# Designing a minibinder against lysozyme

The target is lysozyme from Orbaceae.

Target sequence: MIISNKGLNLIKKFESLRLKAYQSLSGNWEIGYRHTKNVTPNDMISELQADCFLIQDLYQIEQSINDSVCVDINQNQFDALCSLIMDIGIMVFNKSALLIKLNKADYLGASKEFKKFNKSENLVLAKLIRRRKMETELFCSDL

Starting binder: MTDEETDEDAKAIVRKALKQGKTAAQKLQDVIAYFEENGIDIIAFRRKNSAEMSKVFELINEEAN

Predicted starting complex, target first:
């Protein structure tokens, strides 16, 4: 399974497009839709290169979901997981209570785990609360 | 040119790039260059042709490690 336009639109709502390299609040160099790999100051890319970085980064996330999730999930659930994992990282997801509950076919319990990922730099952020809420709503939309 | 002909030509370019004796990074850059020259939306292309794009991304992952 690969991300649909619903999942891409959700990610793009919370991750602004930048065609010039910039520093995040944590000081990491980023470009495109928060792409970090091999980014240096003064890098510039096209929109097509930004989209390529996005789907390249998503491919690894998509494969991680396909490999670690042992139960059936629908497209909306897959898209919500893609958005979450793009933000929290594959390693955090693979160790999460969300994945454990999901693999027991506890879809409702898994859905309640999204909101727990609301911190950056040990601070609860309103933007993360809003993103987790939208991801939860997407995950639950066809249940 | 029709969207179907454009899509078939883009698939042929991706398949050709996969067969070359280049690094995976260079293969991806060749694909990007063609898509930019021809105004092809790579996200839309991937939606229709996920198998071709997955092969490119798999090679990048293998060569990175």
């Amino acid at each position: 399974m690969i991300i649909s336009n619903k999942g891409l639109n959700l990610i793009k709502k919370f991750e602004s497009l930048r065609l010039k390299a910039y520093q995040s609040l944590s000081g990491n160099w980023e470009i495109g839709y928060r792409h970090t790999k091999n980014v240096t100051p003064n890098d510039m890319i096209s929109e097509l290169q930004a989209d390529c970085f996005l789907i390249q980064d998503l491919y690894q996330i998509e494969q991680s979901i396909n490999d670690s999730v042992c139960v059936d999930i629908n497209q909306n659930q897959f898209d919500a997981l893609c958005s979450l994992i793009m933000d929290i990282g594959i390693m955090v997801f693979n160790k999460s209570a969300l994945l454990i509950k999901l693999n027991k076919a506890d879809y409702l319990g898994a859905s309640k785990e999204f909101k727990k990922f609301n911190k950056s730099e040990n601070l609860v952020l309103a933007k993360l609360i809003r993103r987790r809420k939208m991801e939860t709503e997407l995950f639950c939309s066809d249940l | 040119m029709t969207d179907e002909e454009t899509d078939e030509d883009a698939k042929a370019i991706v398949r050709k790039a996969l067969k070359q004796g280049k690094t995976a990074a260079q293969k991806l850059q060749d694909v990007i260059a063609y898509f930019e020259e021809n105004g092809i939306d790579i996200i839309a292309f991937r939606r229709k042709n996920s198998a071709e794009m997955s092969k490119v991304f798999e090679l990048i992952n293998e060569e990175a490690n």

All structures and binding effects described here are computed predictions, not laboratory measurements.

## Round 1: S54Y

What happens when the small S54, in the binder's helix 4, becomes tyrosine?

Result: The predicted effect is negative. S54 rests against the target's Y59, whereas the mutant cannot be placed on the target with confidence. Perhaps a second aromatic ring is too bulky here. The starting design remains the reference, meaning the best design so far.

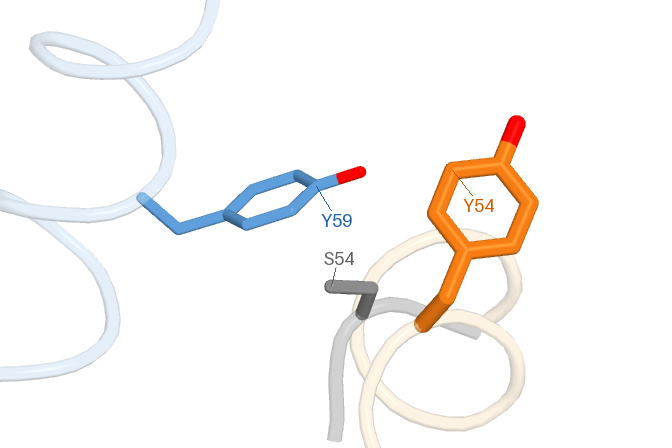
S54Y beside target Y59, with the old side chain in gray, the new one in orange and the target in blue. Only one of the repeated predictions is pictured each time, with dashes for its possible hydrogen bonds; only those that persist from model to model count as bonds in the text.

## Round 2: R47Q and N61V

How does the binder respond to R47Q in helix 3 together with N61V in helix 4?

Result: The predicted effect is strongly positive. R47 only grazes target I2, while the neutral amide of Q47 hydrogen-bonds to the backbone of target I3. N61 hydrogen-bonds to target Q60; the nonpolar V61 instead packs against both Y59 and Q60. Either mutation could account for the gain, and both enter the reference.

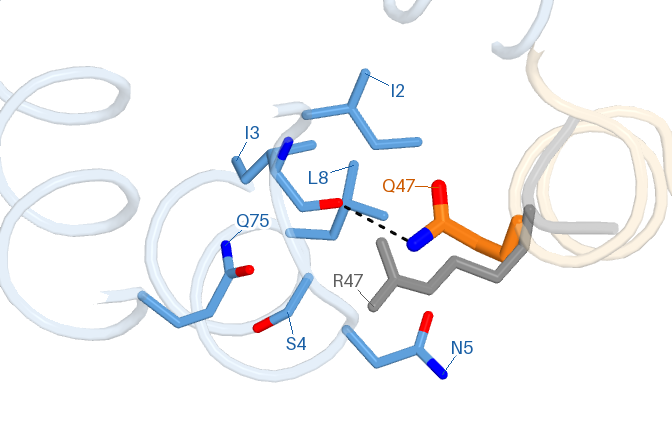
R47Q among target residues including I2, I3 and L8.

## Round 3: I13T and R46M

Suppose I13T adds polarity to helix 1 while R46M removes a charge from helix 3. What follows?

Result: A large negative effect is predicted. R46 lays its long stem across target I2 and I55 and forms a salt bridge with target E62, which methionine cannot do. No reliable binding arrangement emerges. I13 has no steady target contact but may support the binder's fold, so either mutation could be responsible.

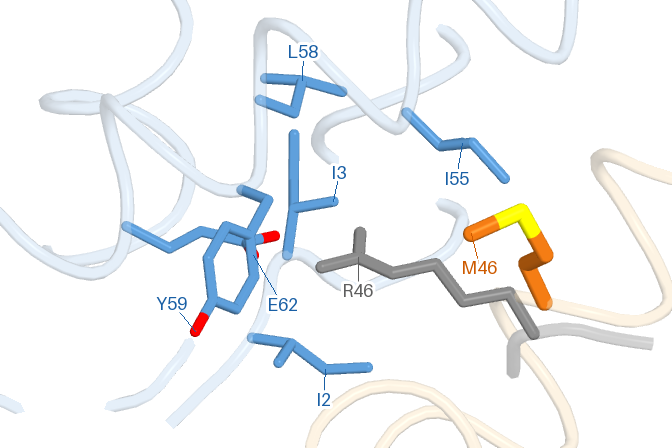
R46M overlaid on the reference pose, near target I2, I55 and E62.

## Round 4: R46W and E58W

What do two tryptophans do, R46W in helix 3 and E58W in helix 4?

Result: Their predicted effect is strongly negative. In the reference, R46 pairs with target E62, and E58 both packs against and hydrogen-bonds to target Y59. The mutant's placement is uncertain. Crowding by the large rings and loss of the salt bridge are both plausible causes.

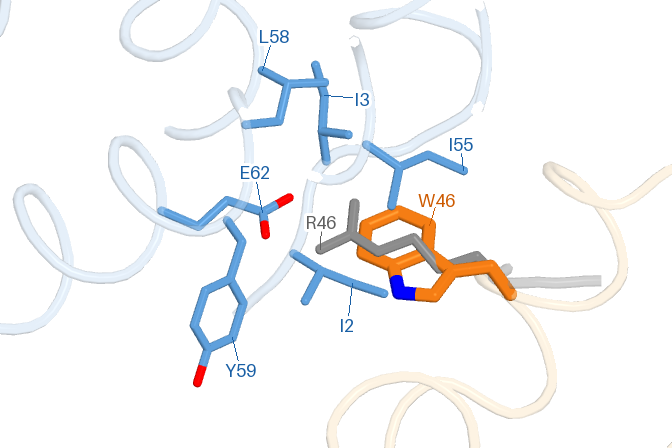
R46W with target residues including I2, I55, Y59 and E62.

## Round 5: L28N

In helix 2, what comes of exchanging L28 for asparagine, similar in size but polar?

Result: The predicted effect is negative, and large. L28 sits against target C52, and with N28 no dependable complex is found. An amide prefers water or hydrogen-bond partners, so it is probably a poor cover for this nonpolar spot.

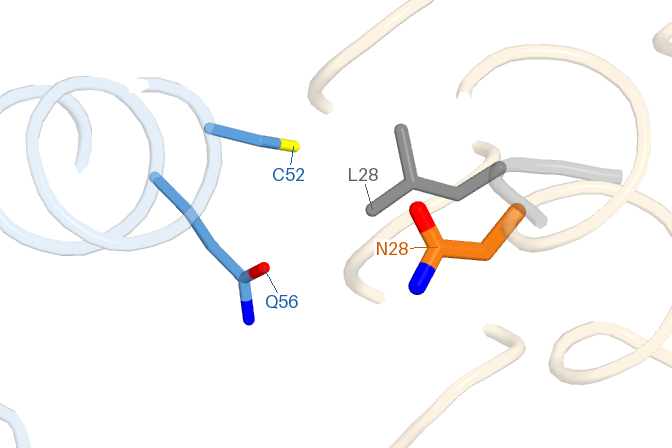
L28N overlaid on the reference pose, beside target C52 and Q56.

## Round 6: L28F

And if the same leucine becomes phenylalanine, nonpolar but larger?

Result: Again the predicted effect is strongly negative. Where L28 meets target C52, F28 leaves the binder without a convincing placement. Together, the two substitutions suggest that this position needs leucine's shape as well as its hydrophobicity.

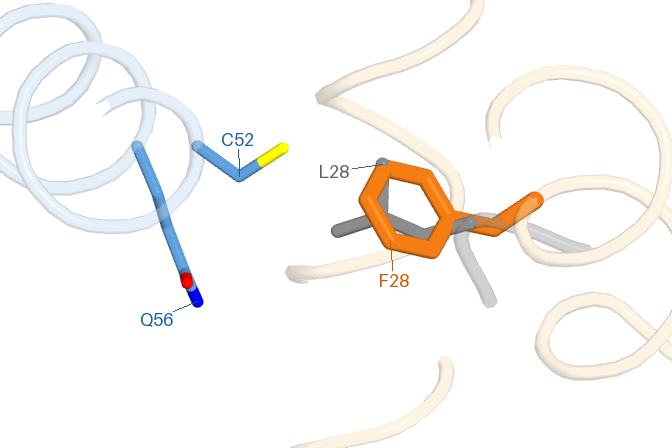
L28F next to target C52 and Q56.

## Round 7: T6K and S54D

What is the effect of two new charges, T6K in helix 1 and S54D in helix 4?

Result: The predicted effect is positive, and both mutations join the reference. Neither T6 nor K6 holds a target contact. S54 by now only brushes target Y59, whereas D54 packs against it, possibly because aspartate is compact enough to fit where tyrosine may not.

However, D54 lies near the like-charged target E62, and binder E58 loses its hydrogen bond and packing with Y59. These mixed changes do not clearly explain the gain, and neither mutation can take sole credit.

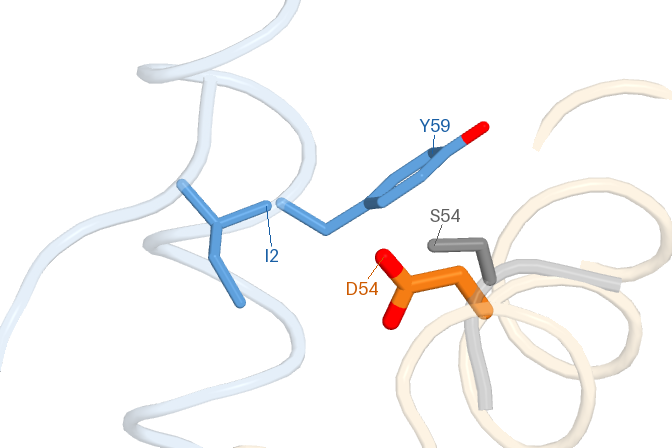
S54D with target I2 and Y59.

## Round 8: K6I and E58P

How does the design fare with K6I in helix 1 and E58P in helix 4?

Result: The pair has a strongly negative predicted effect. Position 6 still makes no lasting target contact. P58 packs against target Y59, which E58 only skims, but binder V61 loses its own contact with that ring. Proline lacks the backbone NH that a helix uses for hydrogen bonding, so it may distort helix 4, though K6I could also contribute.

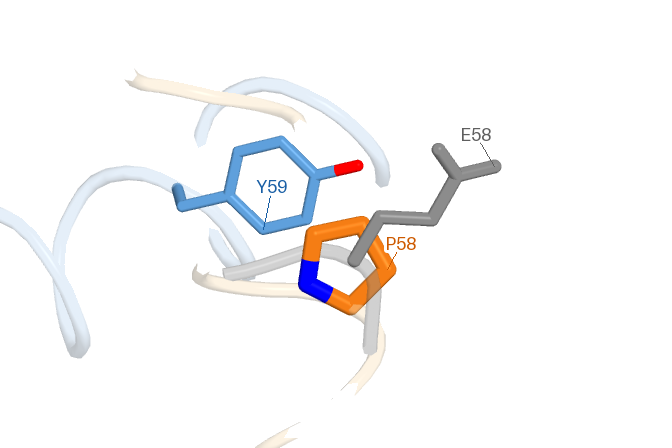
E58P beside target Y59.

## Round 9: D9N

What happens when D9N removes a negative charge from helix 1?

Result: A positive effect is predicted, and N9 is carried forward. Neither residue touches the target steadily, so the contacts do not explain this. One possibility is reduced repulsion within the binder's acidic opening stretch.

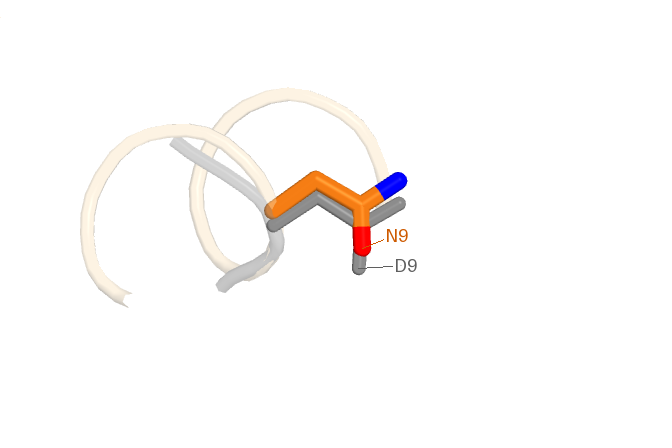
D9N, with no target residue near enough to be drawn.

## Round 10: E58A and V61Y

Within helix 4, E58A shrinks one side chain and V61Y enlarges another. Where does the balance fall?

Result: The predicted effect is roughly neutral, and the reference stands. A58 packs against target Y59 more than E58 does, while Y61 keeps only the Q60 contact out of V61's partners, target Y59 and Q60. Binder F57 also gains contact with target C52. The gains and the loss may simply offset each other.

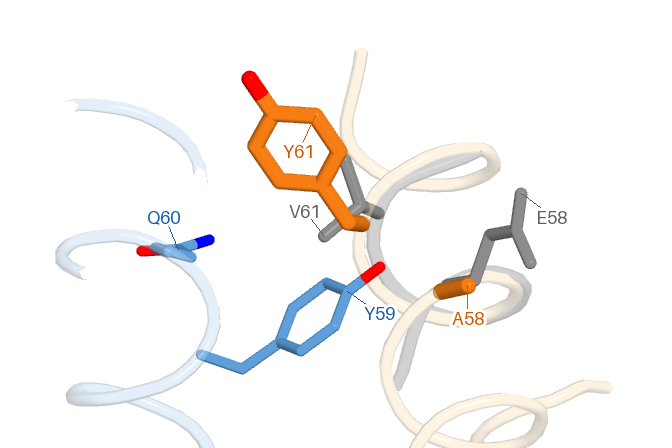
V61Y and E58A alongside target Y59 and Q60.

## Round 11: R46K and Q47M

What if helix 3 takes R46K, which keeps the charge, and Q47M, which replaces an amide with a nonpolar group?

Result: The predicted effect is strongly negative. In the reference, R46 engages target I2, I55 and E62, while Q47 bonds to the target's I3 backbone and leans on its L8. The mutant has no trustworthy placement. Methionine cannot reproduce that hydrogen bond, and lysine has less reach than arginine; either difference may matter.

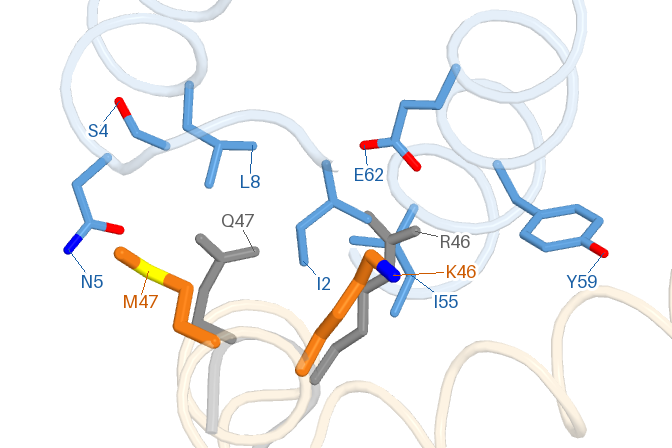
R46K and Q47M overlaid on the reference pose, near target I2, L8, I55 and E62.

## Round 12: E36I and R46H

What should we expect from E36I in helix 2 combined with R46H in helix 3?

Result: The prediction is a large negative effect. E36 hydrogen-bonds to target S46 and lies against target L48, while R46 bridges to target E62. After the mutations, the binding geometry is unresolved. Isoleucine's side chain cannot hydrogen-bond, and histidine is short and mostly uncharged, so two polar anchors may disappear at once.

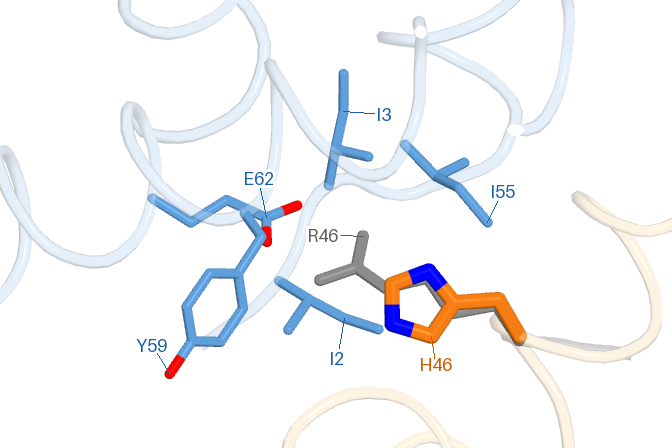
R46H overlaid on the reference pose, with target I2, I55 and E62.

## Round 13: L28F and R46W

How do the aromatic mutations L28F and R46W behave in one binder?

Result: Together their predicted effect is strongly negative. The reference has L28 on target C52 and R46 on target I2, I55 and E62, but the mutant yields no credible complex. L28F is already very damaging alone, so this round says little about W46 itself.

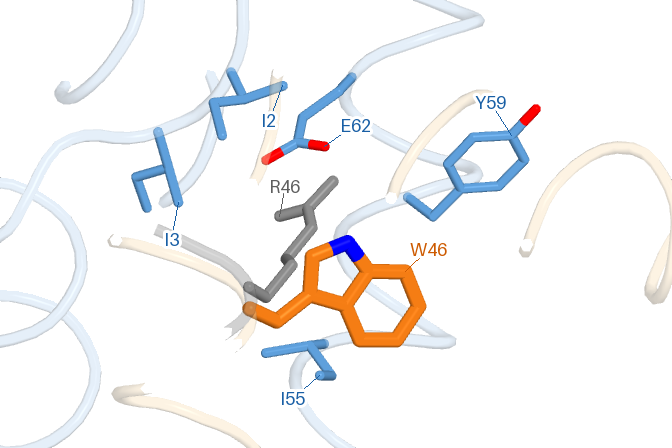
R46W amid target I2, I3, I55, Y59 and E62.

## Round 14: I40L

In the loop between helices 2 and 3, what does swapping I40 for its isomer leucine do?

Result: Essentially no change is predicted, and I40 stays. Both side chains make only glancing contact with target L48, so moving the branch point probably matters little to the interface.

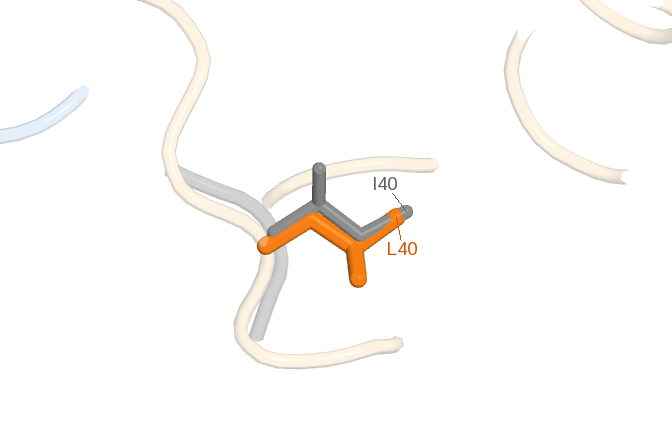
I40L, with no target residue within drawing distance.

## Round 15: E62K

What follows from reversing a charge in the binder's helix 4 with E62K?

Result: The predicted effect is about neutral, and the mutation is not kept. The binder's E62, distinct from the target residue of the same number, has no persistent contact across the interface. Neither does K62, which may be why the reversal is tolerated.

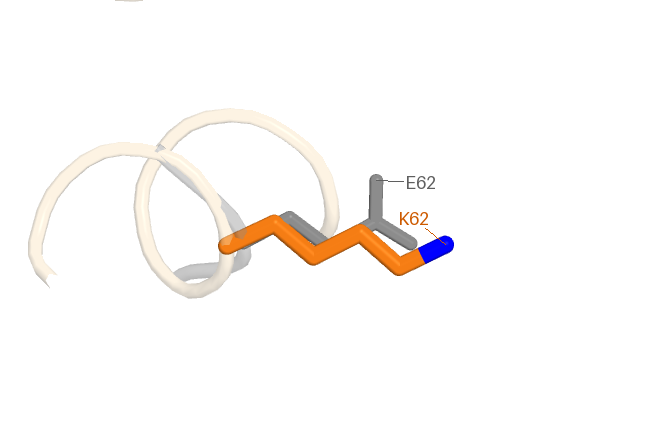
Binder mutation E62K, with no target residue close enough to show.

## Round 16: E36W and E58V

What happens when two glutamates turn hydrophobic, through E36W in helix 2 and E58V in helix 4?

Result: The predicted effect is negative by a wide margin. W36 packs against target E47 and L48 but lacks E36's hydrogen bond to target S46. V58, like E58, hardly reaches target Y59.

The binder also shifts. Its L28 moves from target C52 to Q56, its Q29 takes up C52, and its A33 meets target L48 as its F35 lets go. Binder D41 is no longer near the like-charged target D51. The bulky tryptophan may displace helix 2 from a better fit, although E58V cannot be excluded.

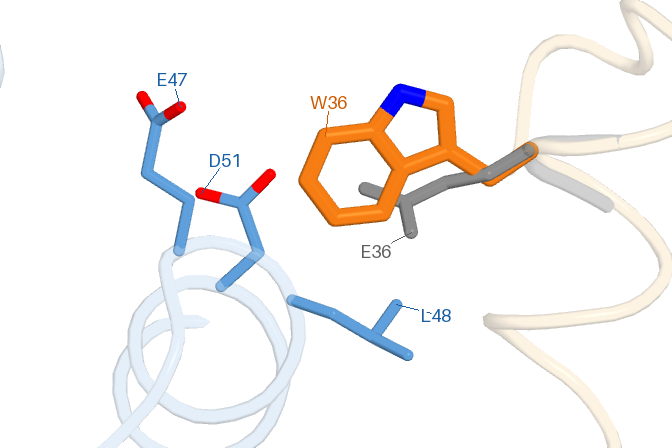
E36W near target E47, L48 and D51, with the old binder overlaid on the new pose.

## The resulting design

The best design carries T6K, D9N, R47Q, S54D and N61V. Their combined predicted effect relative to the start is strongly positive, and the interface is modelled with confidence.

Final sequence: MTDEEKDENAKAIVRKALKQGKTAAQKLQDVIAYFEENGIDIIAFRQKNSAEMDKVFELIVEEAN

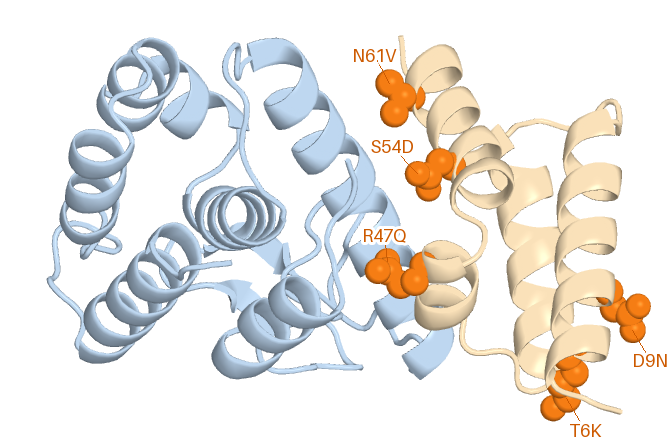
The final complex, with the target in pale blue, the binder in pale orange and side chains that differ from the start as orange spheres.

## What does this target want from a binder?

The predictions favor a fitted hydrophobic surface over the target helix bearing L48, C52, I55 and Y59. Binder L28, I32, F35, I42, I43 and F57 supply it. Of these, only position 28 is varied, and it favors leucine over both a polar amide and a larger ring.

Around that surface, the favored binder has three polar anchors: E36 to target S46, R46 to target E62, and Q47 to the backbone of target I3. Every design lacking R46 fares far worse, although each carries a second mutation. Near target Y59 and Q60, the predictions favor designs with compact side chains, D54 and V61, each introduced as part of a pair. Away from the interface, neutral N9 is preferred to aspartate.

The predictions argue against bulky rings at binder positions 28 and 54. Less directly, they also warn against replacing R46, putting a hydrophobic residue in place of E36, or introducing proline into helix 4.